# Nanobody variants against a bacterial DUF2283 protein

A leucine in a loop of the target, a bacterial DUF2283 domain-containing protein, sat among hydrophobic side chains of the starting nanobody. The rest of the site combined charged and aromatic strand residues with a proline-bearing loop. All structures and binding changes here were computed, not measured.

Target sequence: MEARLTFEYDELGDILYIRSVPPYPEQETEQLAYNVFARRNPRSGAIEGIEILFFTQWLLKEGAPRVKGLGELFAGSRSAAHE

Starting nanobody: EVQLVESGGGVVQPGRSLRLSCAASGFTFSDYTMHWVRQAPGKGLEWIGNIYDHGITPYNPSLKSLVTISRDDSTNTLYLQMNSLRAEDTAIYYCARKEEWGTVSGGYYWGKGTLVTVSS

Backbone model:
């Protein structure tokens, strides 16, 4: 069995979706933080997805290490010559 | 079939308020997160905010003091209240449901849009 997470960035809303299970309408939504929401299995209560709103602004403001081309990191490799 | 129909747009003077409606059909409205998005002339799409099925409404930080999103699940209607309107709020306003499953193309189901023009 392969445990795998998928990542999807919605540029329109600046929302990062992190999922262990594909979304479905019966999932229940819970706010975990002002900008973080969980999608839960309605039967077991297990978290099956996380949505992070204002993702890029949240990373910059909360003091995450600044990484040039953070968005490009997910879309492909960055040249080591560009630091 | 999923249908979203916005209404309530028109010409308003600066400083006034306006309430937009979105009538939804073809899906179980109460189960879905709904979004408002706008597009000003010559600009790209700008996300306004969403409303989750339990009623929490995150907003675009640059707009949060100007807008309120609400929903009425008994009438399948999504609302956008806009206050203290300015010329830069002139745009086509869309309600949208994010397409989250069952498609590889992704994206949103969009309404037809309703034009709001803020002009003195």
């Amino acid at each position: 069995m392969e445990a795998r997470l998928t990542f999807e960035y919605d540029e329109l809303g600046d929302i990062l979706y992190i999922r262990s299970v594909p979304p479905y309408p019966e999932q229940e939504t819970e706010q975990l933080a002002y900008n973080v929401f969980a999608r839960r299995n309605p039967r077991s209560g297990a978290i099956e997805g996380i949505e992070i709103l204002f993702f890029t602004q949240w990373l910059l403001k909360e003091g995450a290490p600044r990484v040039k081309g953070l968005g490009e990191l997910f879309a492909g490799s960055r040249s080591a010559a560009h630091e | 079939e999923v249908q979203l129909v916005e209404s309530g747009g028109g010409v308003v003077q600066p400083g006034r308020s306006l309430r937009l409606s979105c009538a939804a059909s073809g899906f179980t409205f109460s189960d879905y997160t709904m979004h408002w998005v706008r597009q000003a002339p010559g600009k790209g799409l700008e996300w306004i905010g969403n409303i989750y099925d339990h009623g929490i409404t995150p907003y675009n930080p640059s707009l949060k003091s100007l807008v309120t999103i609400s929903r009425d699940d008994s009438t399948n209607t999504l609302y956008l209240q806009m206050n203290s309107l300015r010329a830069e709020d002139t745009a086509i306003y869309y309600c949208a449901r994010k397409e989250e499953w069952g498609t590889v193309s992704g994206g949103y189901y969009w309404g037809k849009g309703t034009l709001v023009t803020v002009s003195s």

Numbering runs sequentially along each chain, without an antibody scheme. Each mutant was made from and compared with the working design, the best so far, and edits were carried forward only where stated.

## Y59I/Y108R

Y59I/Y108R was predicted to leave the nanobody binding less tightly. In CDR3, Tyr108 had hydrogen-bonded to target Asp10 and rested against Leu12, the loop leucine, while Tyr59 in CDR2 had grazed target Phe54. The mutant could not be placed reliably, and neither edit could be blamed alone.

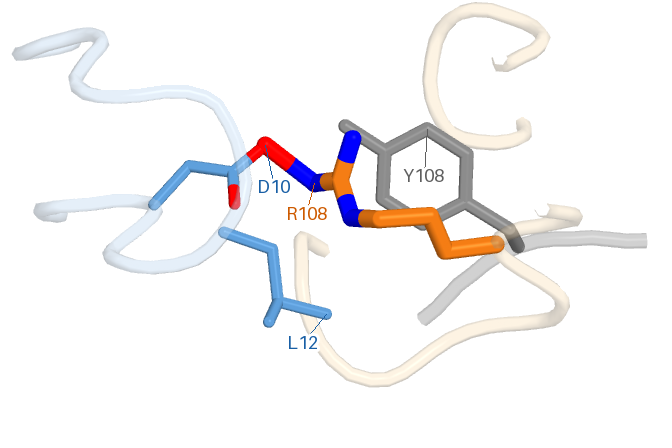
Y108R beside target Asp10 and Leu12, with the old side chain gray, the new one orange and target residues blue. Each close-up shows one of several predicted models, with close polar atoms joined by dashes; some don't hold up in repeat predictions, and the text doesn't count them.

## W101S/Y108V

Incorporating W101S/Y108V sharply reduced predicted affinity. Trp101 in CDR3 had lain against target Pro23 and Pro25, and Tyr108 against target Asp10 and Leu12. No dependable complex emerged, plausibly because small side chains could not cover the surfaces that the aromatic rings had.

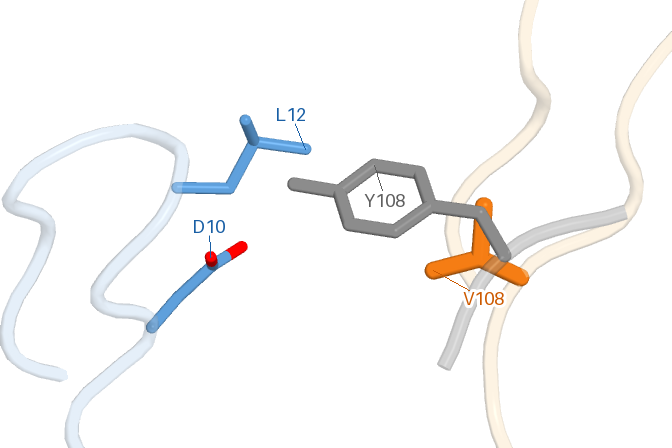
Y108V laid onto the working design's pose, with target Asp10 and Leu12.

## G102Y

Our calculations indicated that G102Y was roughly neutral toward complex formation. Gly102 in CDR3 had no steady partner, whereas tyrosine met target Tyr24 and Pro25 and made a backbone hydrogen bond with Pro23. Among other shifts, binder Lys98 gained a salt bridge to target Asp10, and binder His54 lost its hydrogen bond to target Thr29. The added contacts brought no clear benefit, and glycine stayed.

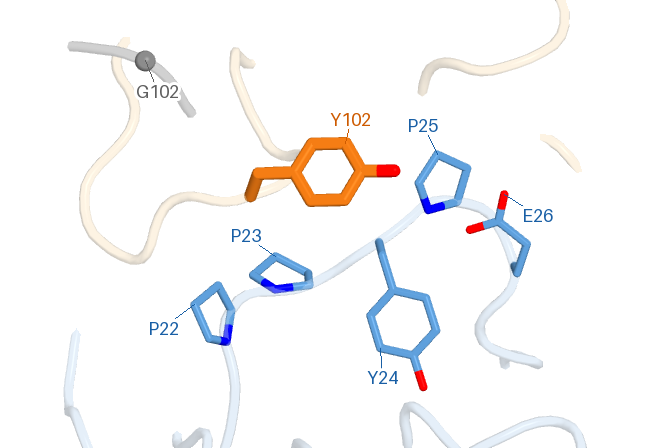
G102Y along target Pro22 to Glu26, with the old binder laid onto the new pose.

## Y52H

Per the model, Y52H greatly lowered affinity. Tyr52 in CDR2 had pressed against target Thr29 and Phe37 and hydrogen-bonded to Glu51. The mutant had no trustworthy placement, but the shorter histidine probably could not span all three partners.

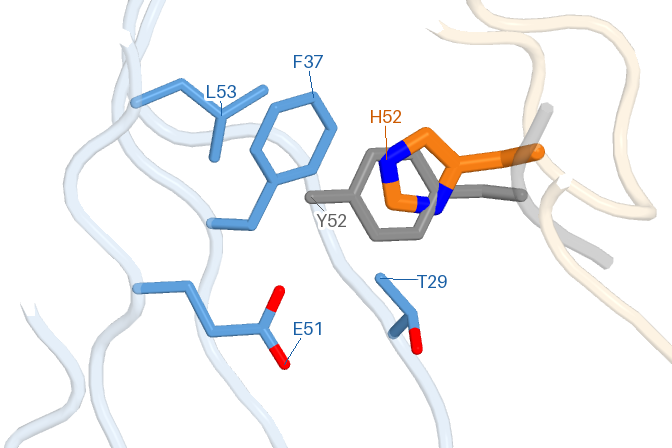
Y52H with target Thr29, Phe37, Glu51 and Leu53.

## Y32L/Y59E

Y32L/Y59E was expected to loosen binding. Tyr32 in CDR1 had no consistent target contact, and Tyr59 only brushed target Phe54. With the mutant's position uncertain, these contacts did not explain the loss.

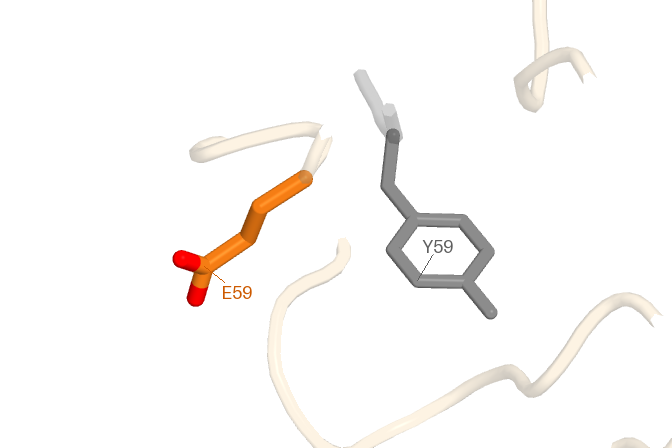
Y59E laid onto the working design's pose, with no target residue near enough to draw.

## W101R

Introducing W101R cut computed affinity steeply. The tryptophan that had covered target Pro23 and Pro25 was gone, and no reliable complex was found. Proline rings stack well on aromatic faces, so a flexible, charged arginine was likely a poor substitute.

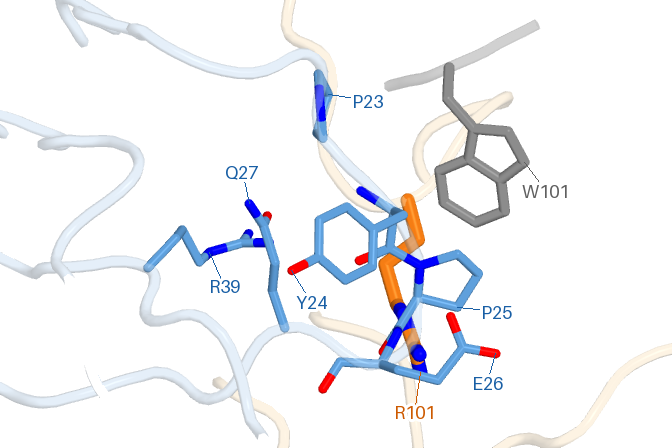
W101R laid onto the working design's pose, with target Pro23 to Gln27 and Arg39.

## D53E/Y108F

The calculations indicated that D53E/Y108F disfavored complex formation. Phe108 still lay against target Asp10 and Leu12 but lacked the hydroxyl for the hydrogen bond. In CDR2, Glu53 gave up aspartate's faint contact with target Thr29, and His54 also lost hold of that residue. Either edit could have contributed.

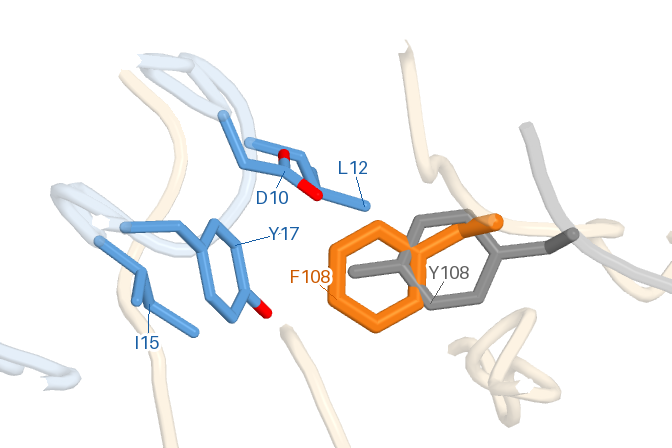
Y108F with target Asp10, Leu12, Ile15 and Tyr17.

## P58A/S105T

Per the model, P58A/S105T boosted affinity. Pro58 in CDR2 had contacted target Phe37 and Leu53, and alanine kept only Phe37. In CDR3, Thr105 just reached target Glu8, where serine had no steady partner. Binder Thr33 also gained a hydrogen bond to target Arg39, perhaps reflecting a subtly better fit. Both edits entered the working design, their shares of the gain unknown.

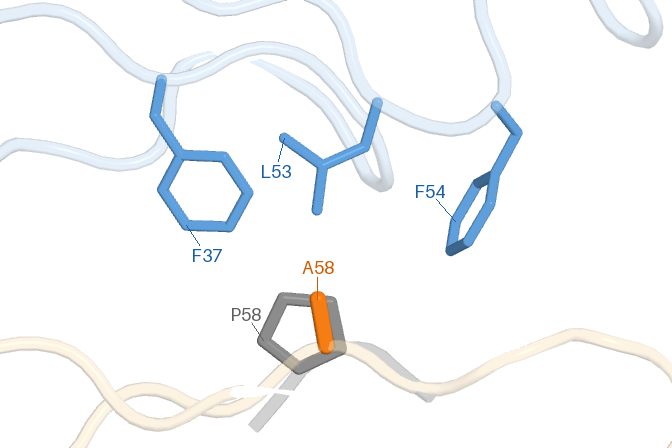
P58A with target Phe37, Leu53 and Phe54.

## I56L

I56L was predicted to tighten binding. In the working design, Ile56 of CDR2 had touched only target Phe37, while leucine also reached Thr29 and Glu30. Moving the branch point away from the backbone apparently let an equally sized side chain fit these strand residues better. The edit was kept.

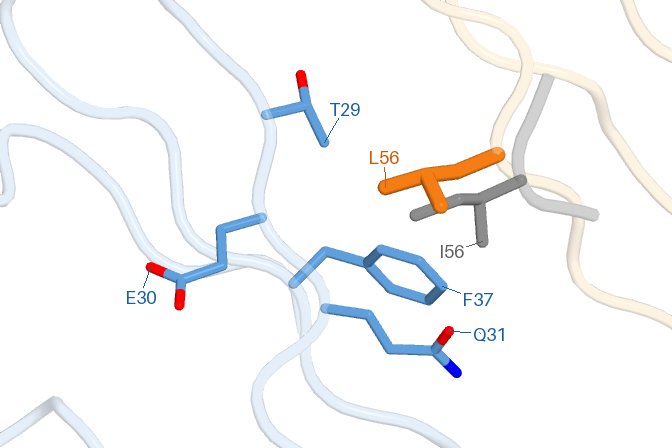
I56L with target Thr29, Glu30, Gln31 and Phe37.

## L56Q/Y108R

Incorporating L56Q/Y108R greatly reduced modelled affinity. Polar Gln56 merely skimmed target Gln31 and Phe37, giving up leucine's packing. Arg108 stayed against target Leu12 and formed a salt bridge with Asp10, but binder Lys98 lost its own bridge there, and binder Thr33 its bond to target Arg39. The new charge pair may therefore have simply displaced an existing one.

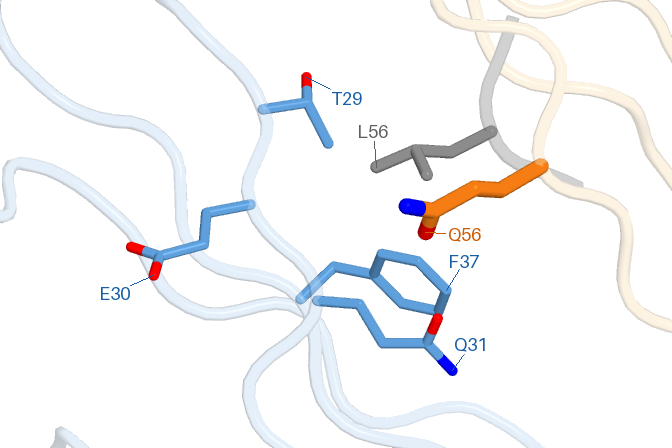
L56Q with target Thr29, Glu30, Gln31 and Phe37.

## Y52R/W101P

Our calculations indicated that Y52R/W101P strongly disfavored the complex. Tyr52 had engaged target Thr29, Phe37 and Glu51, and Trp101 the target loop from Pro23 to Pro25. The mutant could not be positioned with confidence, as with the single replacements of either aromatic residue.

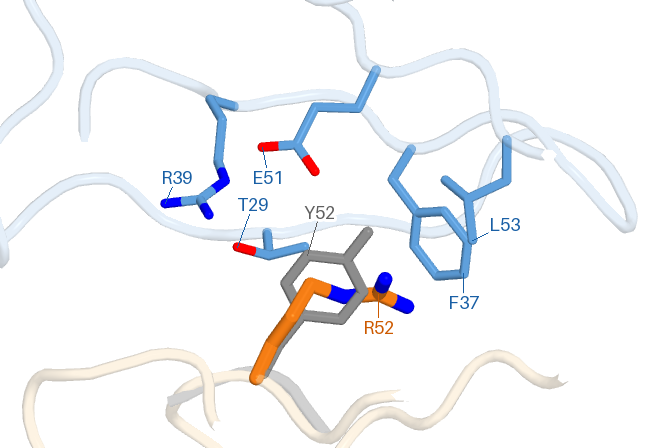
Y52R laid onto the working design's pose, with target Thr29, Phe37, Arg39, Glu51 and Leu53.

## E100D/Y108W

According to the model, E100D/Y108W lowered affinity severely. In CDR3, the shorter Asp100 touched target Pro23 and lost glutamate's salt bridge to Arg39. That arginine paired with binder Asp53 instead and lost its bond to binder Thr33. Trp108 preserved tyrosine's contacts, but binder Trp47 came away from target Leu12. Reduced reach, extra bulk or both may have been responsible.

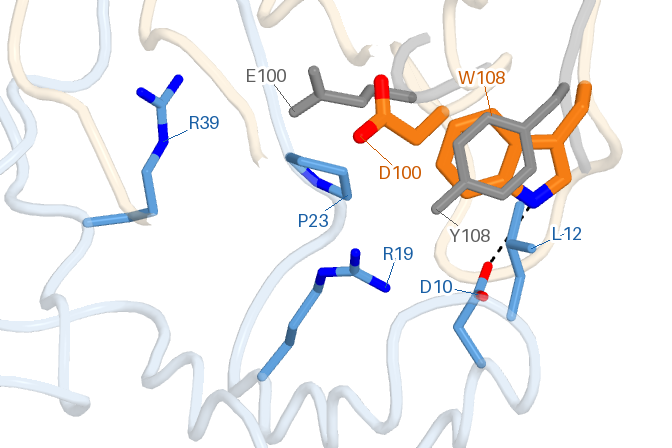
E100D/Y108W with target Asp10, Leu12, Arg19, Pro23 and Arg39.

## Y108F

Y108F alone was predicted to leave the nanobody binding far less tightly. Phenylalanine stayed against target Asp10 but lost both the hydrogen bond and the contact with Leu12. Since only a hydroxyl was removed, that group likely secured the ring at this partly acidic, partly hydrophobic patch.

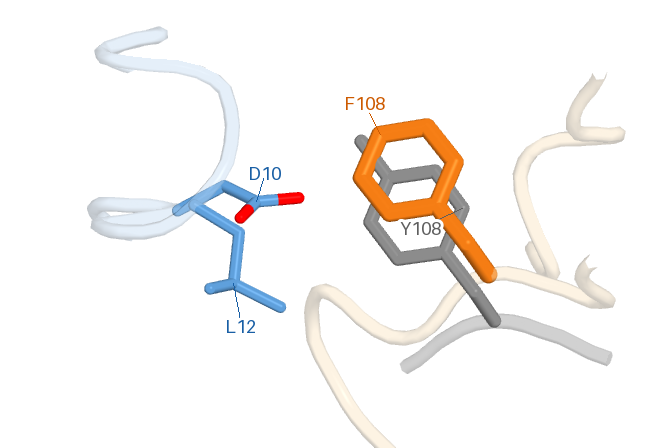
Y108F with target Asp10 and Leu12.

## Y59A/K98V

Introducing Y59A/K98V caused a large drop in computed affinity. Lys98 in CDR3 had formed salt bridges with target Glu8 and Asp10 and leaned on Tyr17, whereas Tyr59 scarcely met target Phe54. No reliable pose resulted. Losing the positive charge seemed the likelier cause, though it was not tested alone.

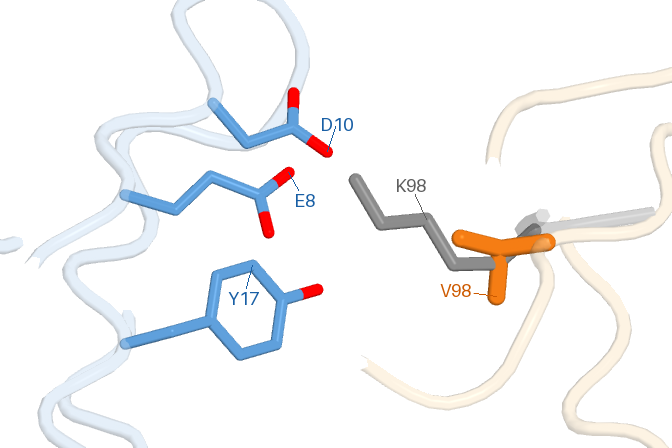
K98V laid onto the working design's pose, with target Glu8, Asp10 and Tyr17.

## D53E/Y59W

In our calculations, D53E/Y59W disfavored complex formation. Asp53 had only grazed target Pro25 and Thr29, while glutamate hydrogen-bonded to Thr29 and formed a salt bridge with Arg39. Trp59, like tyrosine, brushed target Phe54, and binder Glu100 no longer sat near the like charge of target Glu51. These seemingly helpful changes did not account for the result.

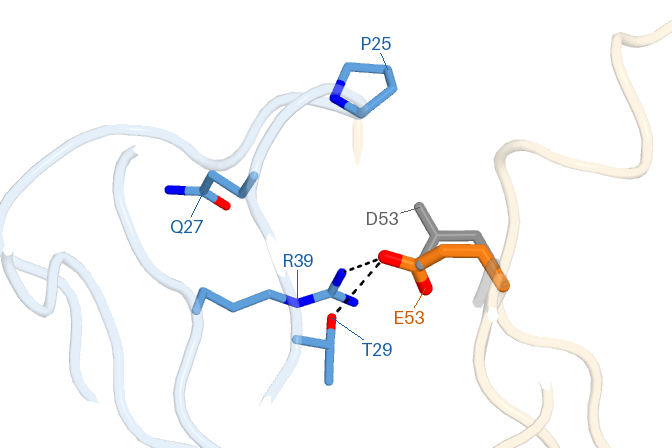
D53E with target Pro25, Gln27, Thr29 and Arg39.

## D53T/H54G

Per the model, D53T/H54G raised affinity. Asp53 had lightly touched target Pro25 and Thr29, and His54 target Gln27, Glu28 and Thr29. Neither replacement made a steady contact, leaving the gain unexplained, although glycine may have eased the CDR2 turn. Both edits were kept.

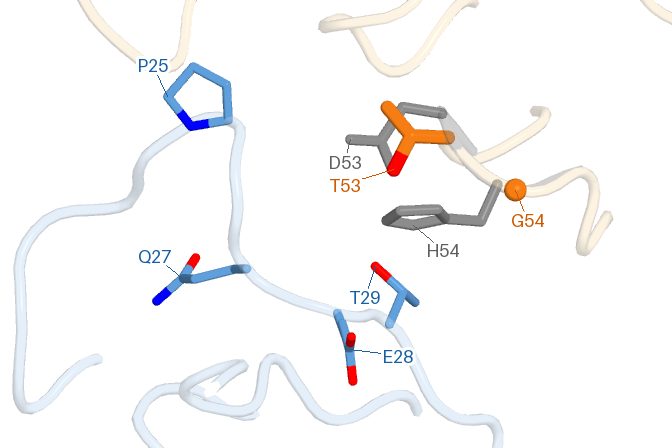
D53T/H54G with target Pro25, Gln27, Glu28 and Thr29.

## D53T/H54G/I56L/P58A/S105T

The best design overall carried D53T/H54G/I56L/P58A/S105T. Its predicted binding was far better than that of the starting nanobody, and its interface was modelled with confidence.

Final sequence: EVQLVESGGGVVQPGRSLRLSCAASGFTFSDYTMHWVRQAPGKGLEWIGNIYTGGLTAYNPSLKSLVTISRDDSTNTLYLQMNSLRAEDTAIYYCARKEEWGTVTGGYYWGKGTLVTVSS

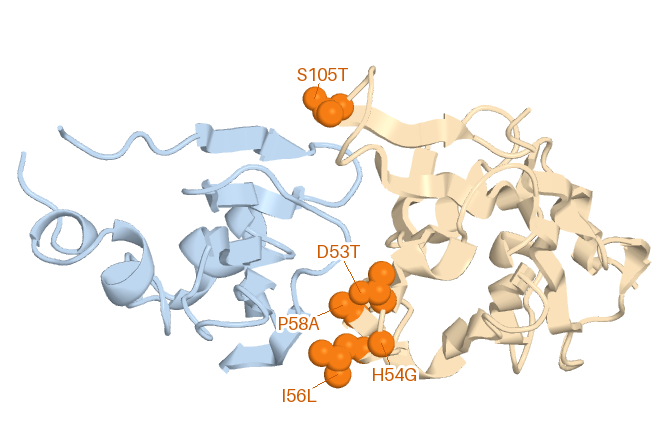
The whole final complex, with the target pale blue, the binder pale orange and side chains that differ from the start as orange spheres.

## What the target wanted from a binder

The predictions favored three aromatic anchors, each supported by a single-edit mutant: Tyr52 at target Phe37 and Glu51, Trp101 on the target's proline loop, and Tyr108, with its hydroxyl, at target Asp10 and Leu12. Framework residues Val37, Leu45, Trp47 and Trp110 also surrounded that leucine but were never varied. Lys98 facing target Glu8 and Asp10, and Glu100 facing target Arg39, supplied complementary charges, though the evidence for them came from paired edits.

In CDR2, the model preferred leucine to isoleucine at position 56. It also favored the small Thr53, Gly54 and Ala58, along with Thr105 in CDR3, all introduced in pairs. The predictions argued against replacing the anchors, even conservatively, or giving up packing for a new salt bridge. Position 59 called for caution too, since every pair that replaced its tyrosine fared worse.